Scientist: The target is a DUF38 domain-containing protein from Caenorhabditis, possibly a single domain of it.

Target sequence: MQILPYLDPNCLKKIELNDQRAEYRRLGGRVKYPESMLKPFVLDEICQLEQWKKATELKIRSQPISTSIQKMNLTEFSKVWIDVETISSEDVLYLKNHLLLSTTFRRFIIDFKNTTIDYETLNGLIGPPHRIFSDNDRIWFFQMEVNHQFLEVSLNRRCLDFDLSSYIRQYR

Starting binder sequence: RRLFRRFFLLPDDDDGILVFAVGANEELFRRAFPPPPSLPLSPSPPSSSYRPLFVLRATFEAPDGSDFDNTFIFFRRR

Folding the sequences together gives this model.
Amino acid sequence: MQILPYLDPNCLKKIELNDQRAEYRRLGGRVKYPESMLKPFVLDEICQLEQWKKATELKIRSQPISTSIQKMNLTEFSKVWIDVETISSEDVLYLKNHLLLSTTFRRFIIDFKNTTIDYETLNGLIGPPHRIFSDNDRIWFFQMEVNHQFLEVSLNRRCLDFDLSSYIRQYR
Amino acid sequence: RRLFRRFFLLPDDDDGILVFAVGANEELFRRAFPPPPSLPLSPSPPSSSYRPLFVLRATFEAPDGSDFDNTFIFFRRR
Repeated sequence: MQILPYLDPNCLKKIELNDQRAEYRRLGGRVKYPESMLKPFVLDEICQLEQWKKATELKIRSQPISTSIQKMNLTEFSKVWIDVETISSEDVLYLKNHLLLSTTFRRFIIDFKNTTIDYETLNGLIGPPHRIFSDNDRIWFFQMEVNHQFLEVSLNRRCLDFDLSSYIRQYR
Repeated sequence: RRLFRRFFLLPDDDDGILVFAVGANEELFRRAFPPPPSLPLSPSPPSSSYRPLFVLRATFEAPDGSDFDNTFIFFRRR
């Protein structure tokens, strides 16, 4: 990430951090790499950079992020796919409220290692889910303000997914 | 296809971070990455005293509206 301050913020579109092993495999290599060497990723300073704030797409899958979702300055991105250490009910509410108002939002995917979500608390914050597929698999739909689109929020054991939909999906 | 490749060293708390940069060509690379303050290192692969950390892939818009990537592979001294 120390290279990011040197990139031209006026033409930068996407910031993608990948596991070195994934990129090496994409280039045809084979590598054994100890998983225990990975540390949580701290973004406290990086998320303040102009390069971060002006980019439109973010993908960080190389390691879980320890910086709080609410402090990452994510809401200006159109697309996000990140892995975080912990997700809370308050984080879900925060993202829902900001993405409902976003004119540039397209898709947010938040994978998480741990969760502190209490479903009664979450239901109190954002309402009951439209569908419950299992104890850990729920979907909500929220009306976006002016464009007749819906914010679709999906939550399972490992993933929080925000997507746009032009209608409420019928799941069977 | 000829890829533009460069090694250079970025300052860090301890030993610095070795960066292997890959881009489509020098002109596009320099558009997205103005001359850095660090000096280039030898274009050889990292020694066994360096371990891989992660890969940054940055996508940029070229003057003709097309997208291009610069890829940065980061290594840290063991």

Colleague: All structures and binding effects here are computed, and would take experiments to confirm.

Scientist: What does L9→P do in the binder's first strand?

Colleague: Predicted binding is about the same, so the starting design remains the template, the best design so far. Neither leucine nor proline makes steady contact with the target. Nearby, binder D12 and the backbone of P11 gain hydrogen bonds to target Y6, with no evident benefit.

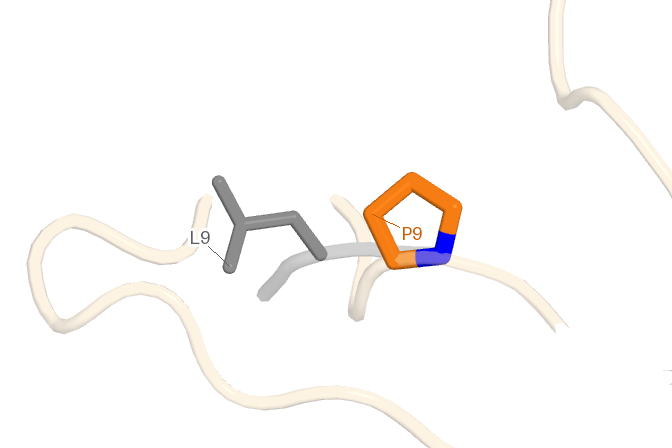
Binder substitution L9→P, old side chain gray and new orange; target residues, blue in close-ups, are too distant to appear here. Each close-up shows one of several predicted models, with close polar atoms joined by dashes; the discussion ignores those that don't recur across predictions.

Scientist: And A32→V, in the binder's helix?

Colleague: It is predicted to be tolerated, without improving on the template, and is not kept. The backbone hydrogen bond with target D8 persists, and the larger valine also reaches target C11. That added nonpolar contact seems to count for little.

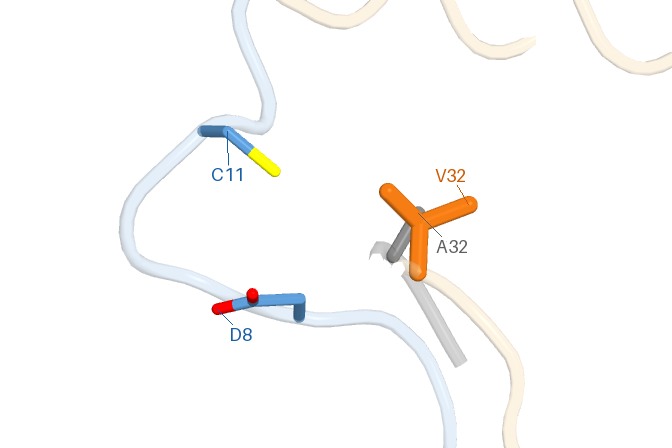
Binder substitution A32→V with target D8 and C11.

Scientist: What happens with F60→E, in the third strand?

Colleague: Predicted binding is weaker, so F60 stays. Its ring rests against target L7, C11 and L12, whereas the glutamate variant cannot be placed reliably on the target. A likely reason is that this hydrophobic patch suits a large nonpolar ring, while burying a charged carboxylate is costly.

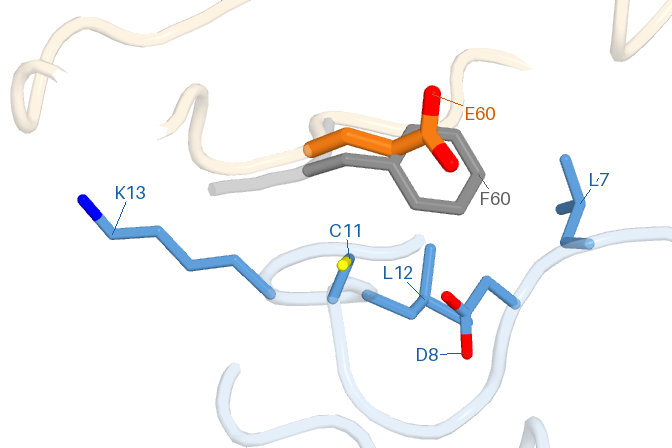
Binder substitution F60→E with target L7, D8, C11, L12 and K13.

Scientist: How about L10→K in the first strand, together with F33→H in a loop?

Colleague: The pair is predicted to be damaging and is dropped. In the template, binder L10 touches target Q2 and I3, and F33 lies against target I3, Y6 and L7. The variant has no dependable bound arrangement. Both replacements are more polar and probably suit this largely nonpolar surface less well, but their effects cannot be separated.

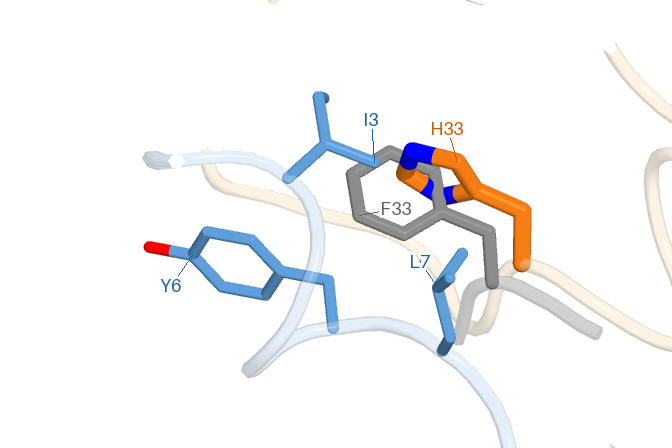
Binder substitution F33→H with target I3, Y6 and L7.

Scientist: What comes of R57→Y with F60→G, both in the third strand?

Colleague: This variant has weaker predicted binding, and the template stands. Binder R57 forms a backbone hydrogen bond and a salt bridge with target E16, though it also sits near the positive target R26. How the variant docks is uncertain, but tyrosine cannot make that salt bridge, and glycine has no side chain to cover the hydrophobic patch. Either loss could matter.

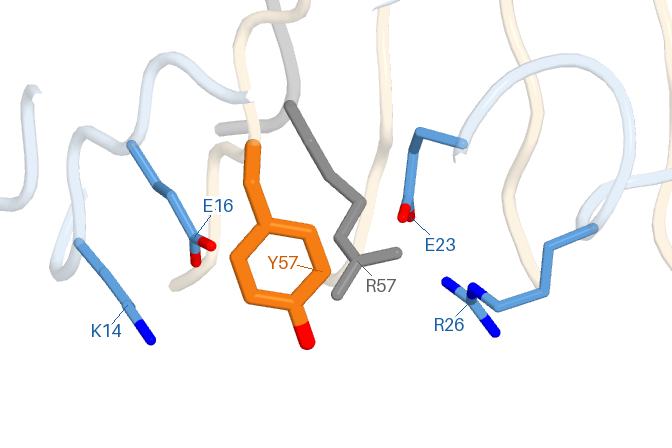
Binder substitution R57→Y with target K14, E16, E23 and R26.

Scientist: And L10→I in the first strand, with S44→E in a loop?

Colleague: Predicted binding is stronger, and this becomes the template. Isoleucine keeps leucine's contacts with target Q2 and I3, and binder V19 now meets I3 too. Position 44 has no lasting target contact as serine or glutamate. The differently branched side chain may improve the fit around I3, although neither substitution is tested alone.

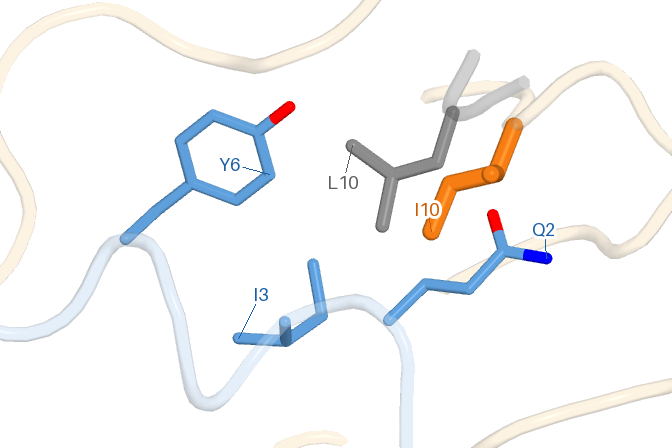
Binder substitution L10→I with target Q2, I3 and Y6.

Scientist: What about N70→V, in the fourth strand?

Colleague: It is predicted to be advantageous and joins the template. Neither asparagine nor valine engages the target steadily. Elsewhere, binder R31 gains contact with target C11, while binder V19 loses target I3. These shifts do not clearly explain the gain. Valine generally favors strands more than asparagine does, so it may support the binder's fold.

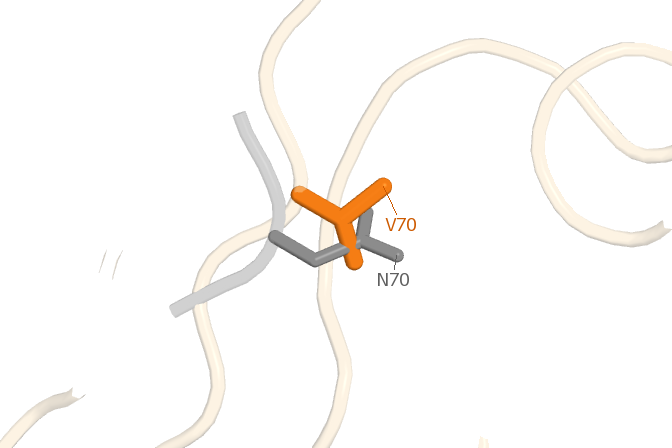
Binder substitution N70→V, with no target residue near enough to show.

Scientist: How does R51→W fare alongside F60→I, both in the third strand?

Colleague: Predicted binding is weaker, so neither is kept. Tryptophan settles against target Y33, which arginine only grazes, and binder L53 gains a backbone hydrogen bond with target Q20. However, I60 retains only target C11, losing L7 and L12. Binder R31, F54 and V55 also lose their contacts with target C11, L17 and E23, respectively. Being hydrophobic may not suffice at position 60 without the ring's reach, though W51 could share the blame.

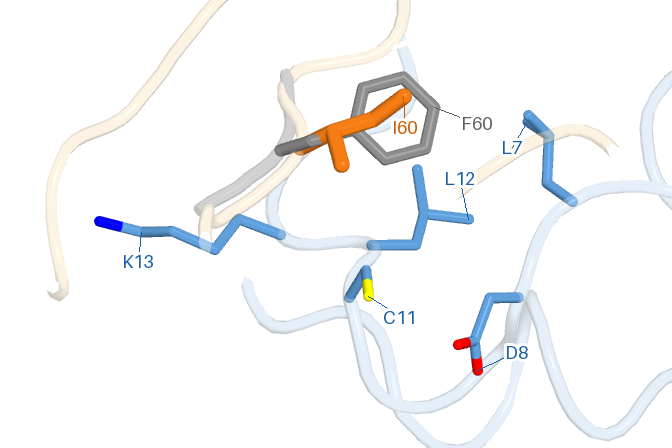
Binder substitution F60→I with target L7, D8, C11, L12 and K13.

Scientist: And the neighboring pair T59→Q and F60→V, in that same strand?

Colleague: They are predicted to be severely damaging, and the template is unchanged. Binder T59 makes backbone hydrogen bonds with target K13 and K14 and leans against K14, right beside the hydrophobic contacts of F60. The variant yields no trustworthy placement. Valine may be too small to replace the ring, consistent with the other F60 variants, but glutamine's share is unknown.

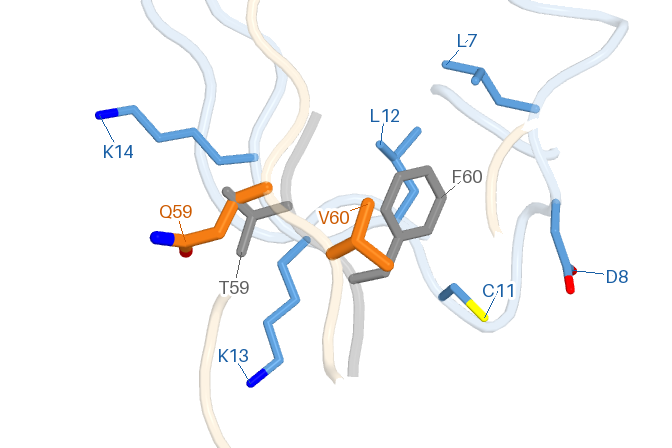
Binder substitutions T59→Q and F60→V with target L7, D8, C11, L12, K13 and K14.

Scientist: What follows from P52→L in the third strand and I73→R in the fourth?

Colleague: Together they give stronger predicted binding, and both are carried forward. Binder I73 only brushes target L27, whereas R73 forms a salt bridge with target E23, despite the like charge of R26 nearby. L52 keeps target Q20 but gives up proline's contacts with Y24 and V31 and its backbone hydrogen bond to Y33.

Binder V19 regains target I3 and binder R57 meets target R26, while binder R31 and L39 let go of target C11 and Y6. The new salt bridge plausibly helps, but it is not isolated from these other changes.

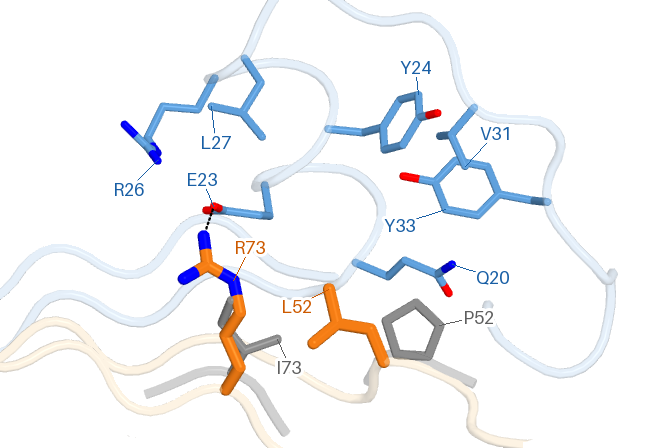
Binder substitutions P52→L and I73→R with target Q20, E23, Y24, R26, L27, V31 and Y33.

Scientist: What does R5→E do in the first strand?

Colleague: The charge reversal is predicted to be tolerated, with no real gain, so the template keeps R5. Neither residue has a steady partner on the target. Binder L39 recovers its contact with target Y6, to little apparent effect.

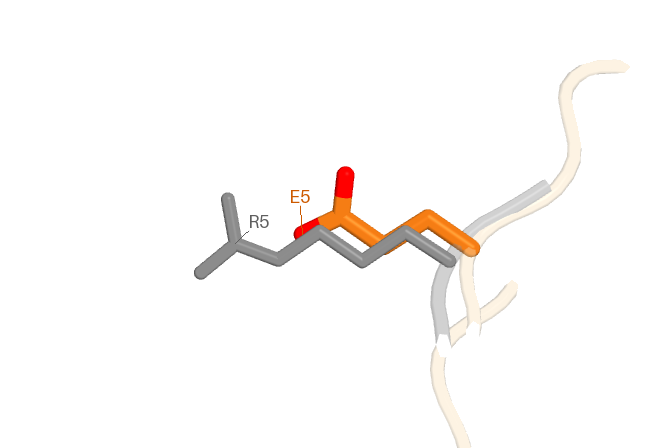
Binder substitution R5→E, with no target residue close enough to draw.

Scientist: And L3→R, in the loop near the binder's N terminus?

Colleague: Predicted binding hardly changes, and the substitution is left out. Position 3 makes no persistent target contact either way. A hydrogen bond appears between binder S38 and target Y6 without altering the outcome.

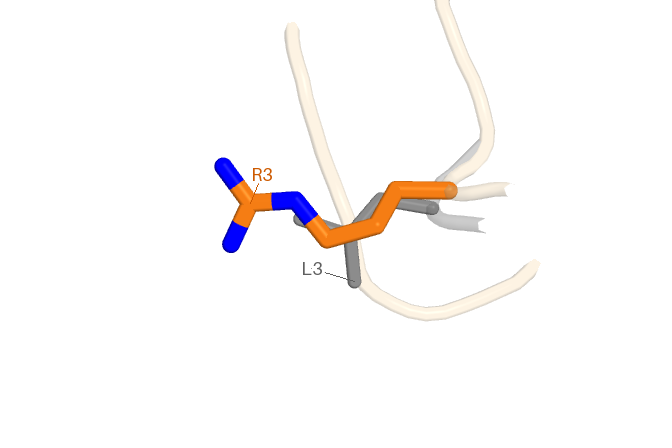
Binder substitution L3→R, with no target residue within drawing range.

Scientist: How about P40→R, in the loop after the helix?

Colleague: It is predicted to be neutral, so P40 remains. Neither proline nor arginine holds on to the target, which may be why such different side chains perform alike.

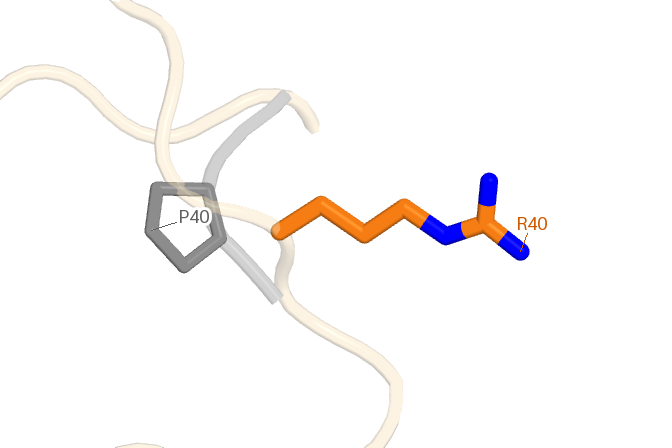
Binder substitution P40→R, with no target residue near enough to appear.

Scientist: What about F20→K in the second strand, with F75→Y in the fourth?

Colleague: The combination is predicted to be advantageous and becomes the template. Neither position contacts the target steadily, before or after. Elsewhere, binder R31 returns to target C11 and binder L52 reaches target E23. Both substitutions add polarity and may act indirectly through the binder's shape, but the contacts leave the cause unclear.

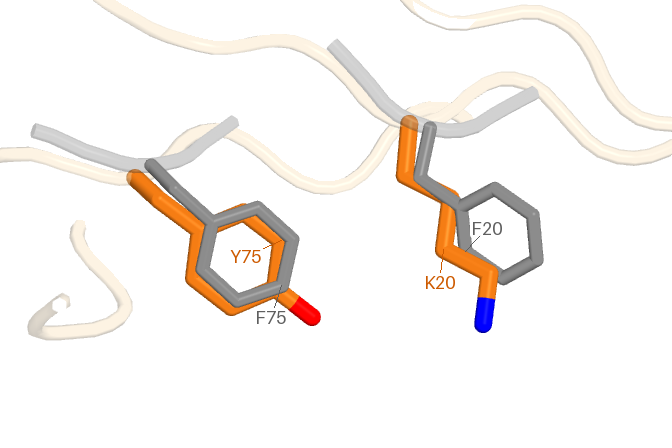
Binder substitutions F20→K and F75→Y, with no target residue close enough to show.

Scientist: And L39→I in a loop, combined with T59→Y in the third strand?

Colleague: Predicted binding is much weaker, and both are discarded. Binder L39 rests on target Y6, whereas I39 merely skims target I3. Y59 preserves threonine's backbone bonds with target K13 and K14 and its packing against K14, and adds a hydrogen bond to target E16.

Binder L56 gains target I3, but binder I10, R31 and L52 lose target Q2, C11 and E23, respectively. The scattered losses suggest a poorer overall fit that the new bond cannot offset, and either substitution could be responsible.

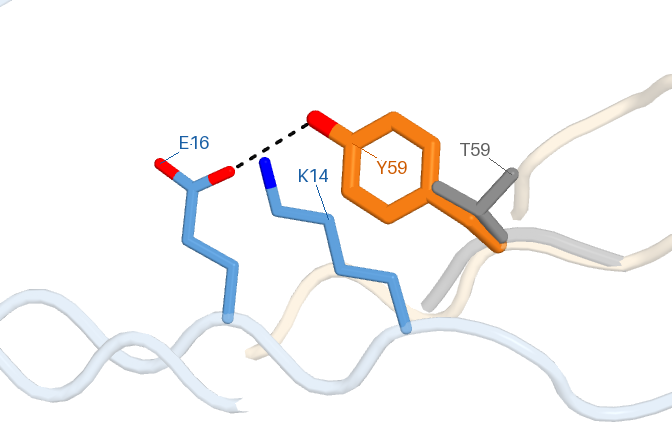
Binder substitution T59→Y with target K14 and E16.

Scientist: What happens with L39→A in that loop and F72→L in the fourth strand?

Colleague: This pair is predicted to be highly damaging, so the template stays. Alanine loses leucine's contact with target Y6. Binder F72 spans target I3 and L7, while L72 reaches only I3. Binder P37 picks up target Y6 and binder R73 presses against target E23, apparently without compensating. Both side chains shrink, so reduced hydrophobic coverage is a reasonable explanation.

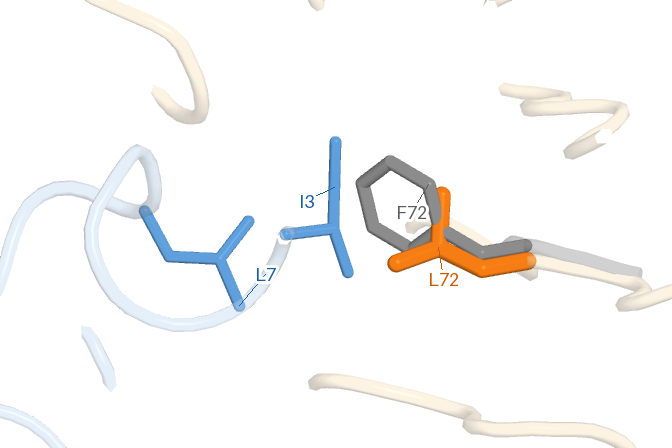
Binder substitution F72→L with target I3 and L7.

Scientist: How do L56→V and E61→R fare together in the third strand?

Colleague: They leave predicted binding far weaker and are not adopted. Binder L56 contacts target L17, while E61 makes a backbone hydrogen bond with target C11 and lies against K13. The variant's bound position is unresolved. Valine may fall short of L17, and arginine may be repelled by the positive K13, but neither effect is established separately.

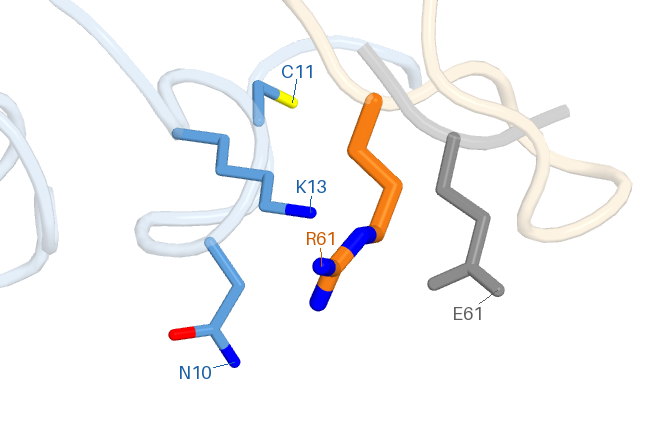
Binder substitution E61→R with target N10, C11 and K13.

Scientist: Which design comes out best overall?

Colleague: The one carrying L10→I, F20→K, S44→E, P52→L, N70→V, I73→R and F75→Y. Its predicted binding is much stronger than the starting design's, and its interface is modelled with confidence.

Final binder sequence: RRLFRRFFLIPDDDDGILVKAVGANEELFRRAFPPPPSLPLSPEPPSSSYRLLFVLRATFEAPDGSDFDVTFRFYRRR

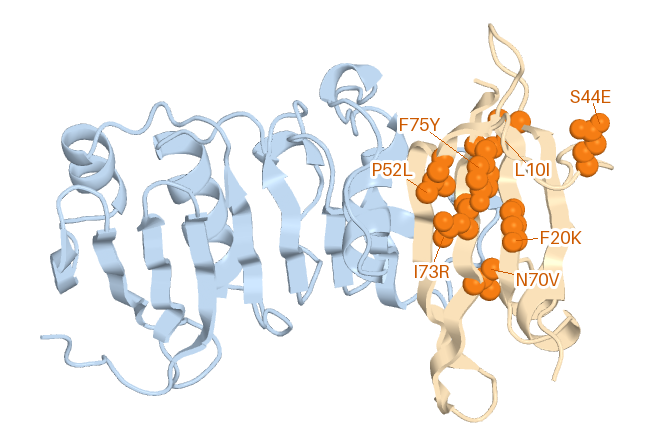
The whole final complex, with the target pale blue, the binder pale orange and side chains that differ from the start as orange spheres.

Scientist: So what does this target want from a binder?

Colleague: The predictions favor a strand that pairs with the target's backbone, using binder L53, V55, R57, T59 and E61 along the stretch from target Q20 to C11. Beside it, they favor bulky nonpolar side chains: binder F60 against target L7, C11 and L12, F72 against I3 and L7, F33 and L39 around Y6, and L56 against L17. The case is clearest for F60, since every variant replacing it has weaker predicted binding, including a single substitution.

Charges are largely complementary in the preferred model, with binder R57 meeting target E16 and E23, binder R73 meeting E23, and binder E61 and D67 beside target K13. Away from direct contact, V70 is favored on its own, and K20 and Y75 as a pair.

The predictions argue against shrinking the hydrophobic side chains at the interface or making them polar. More tentatively, because the evidence comes from paired substitutions, they also argue against enlarging binder T59 or placing a positive charge at binder position 61.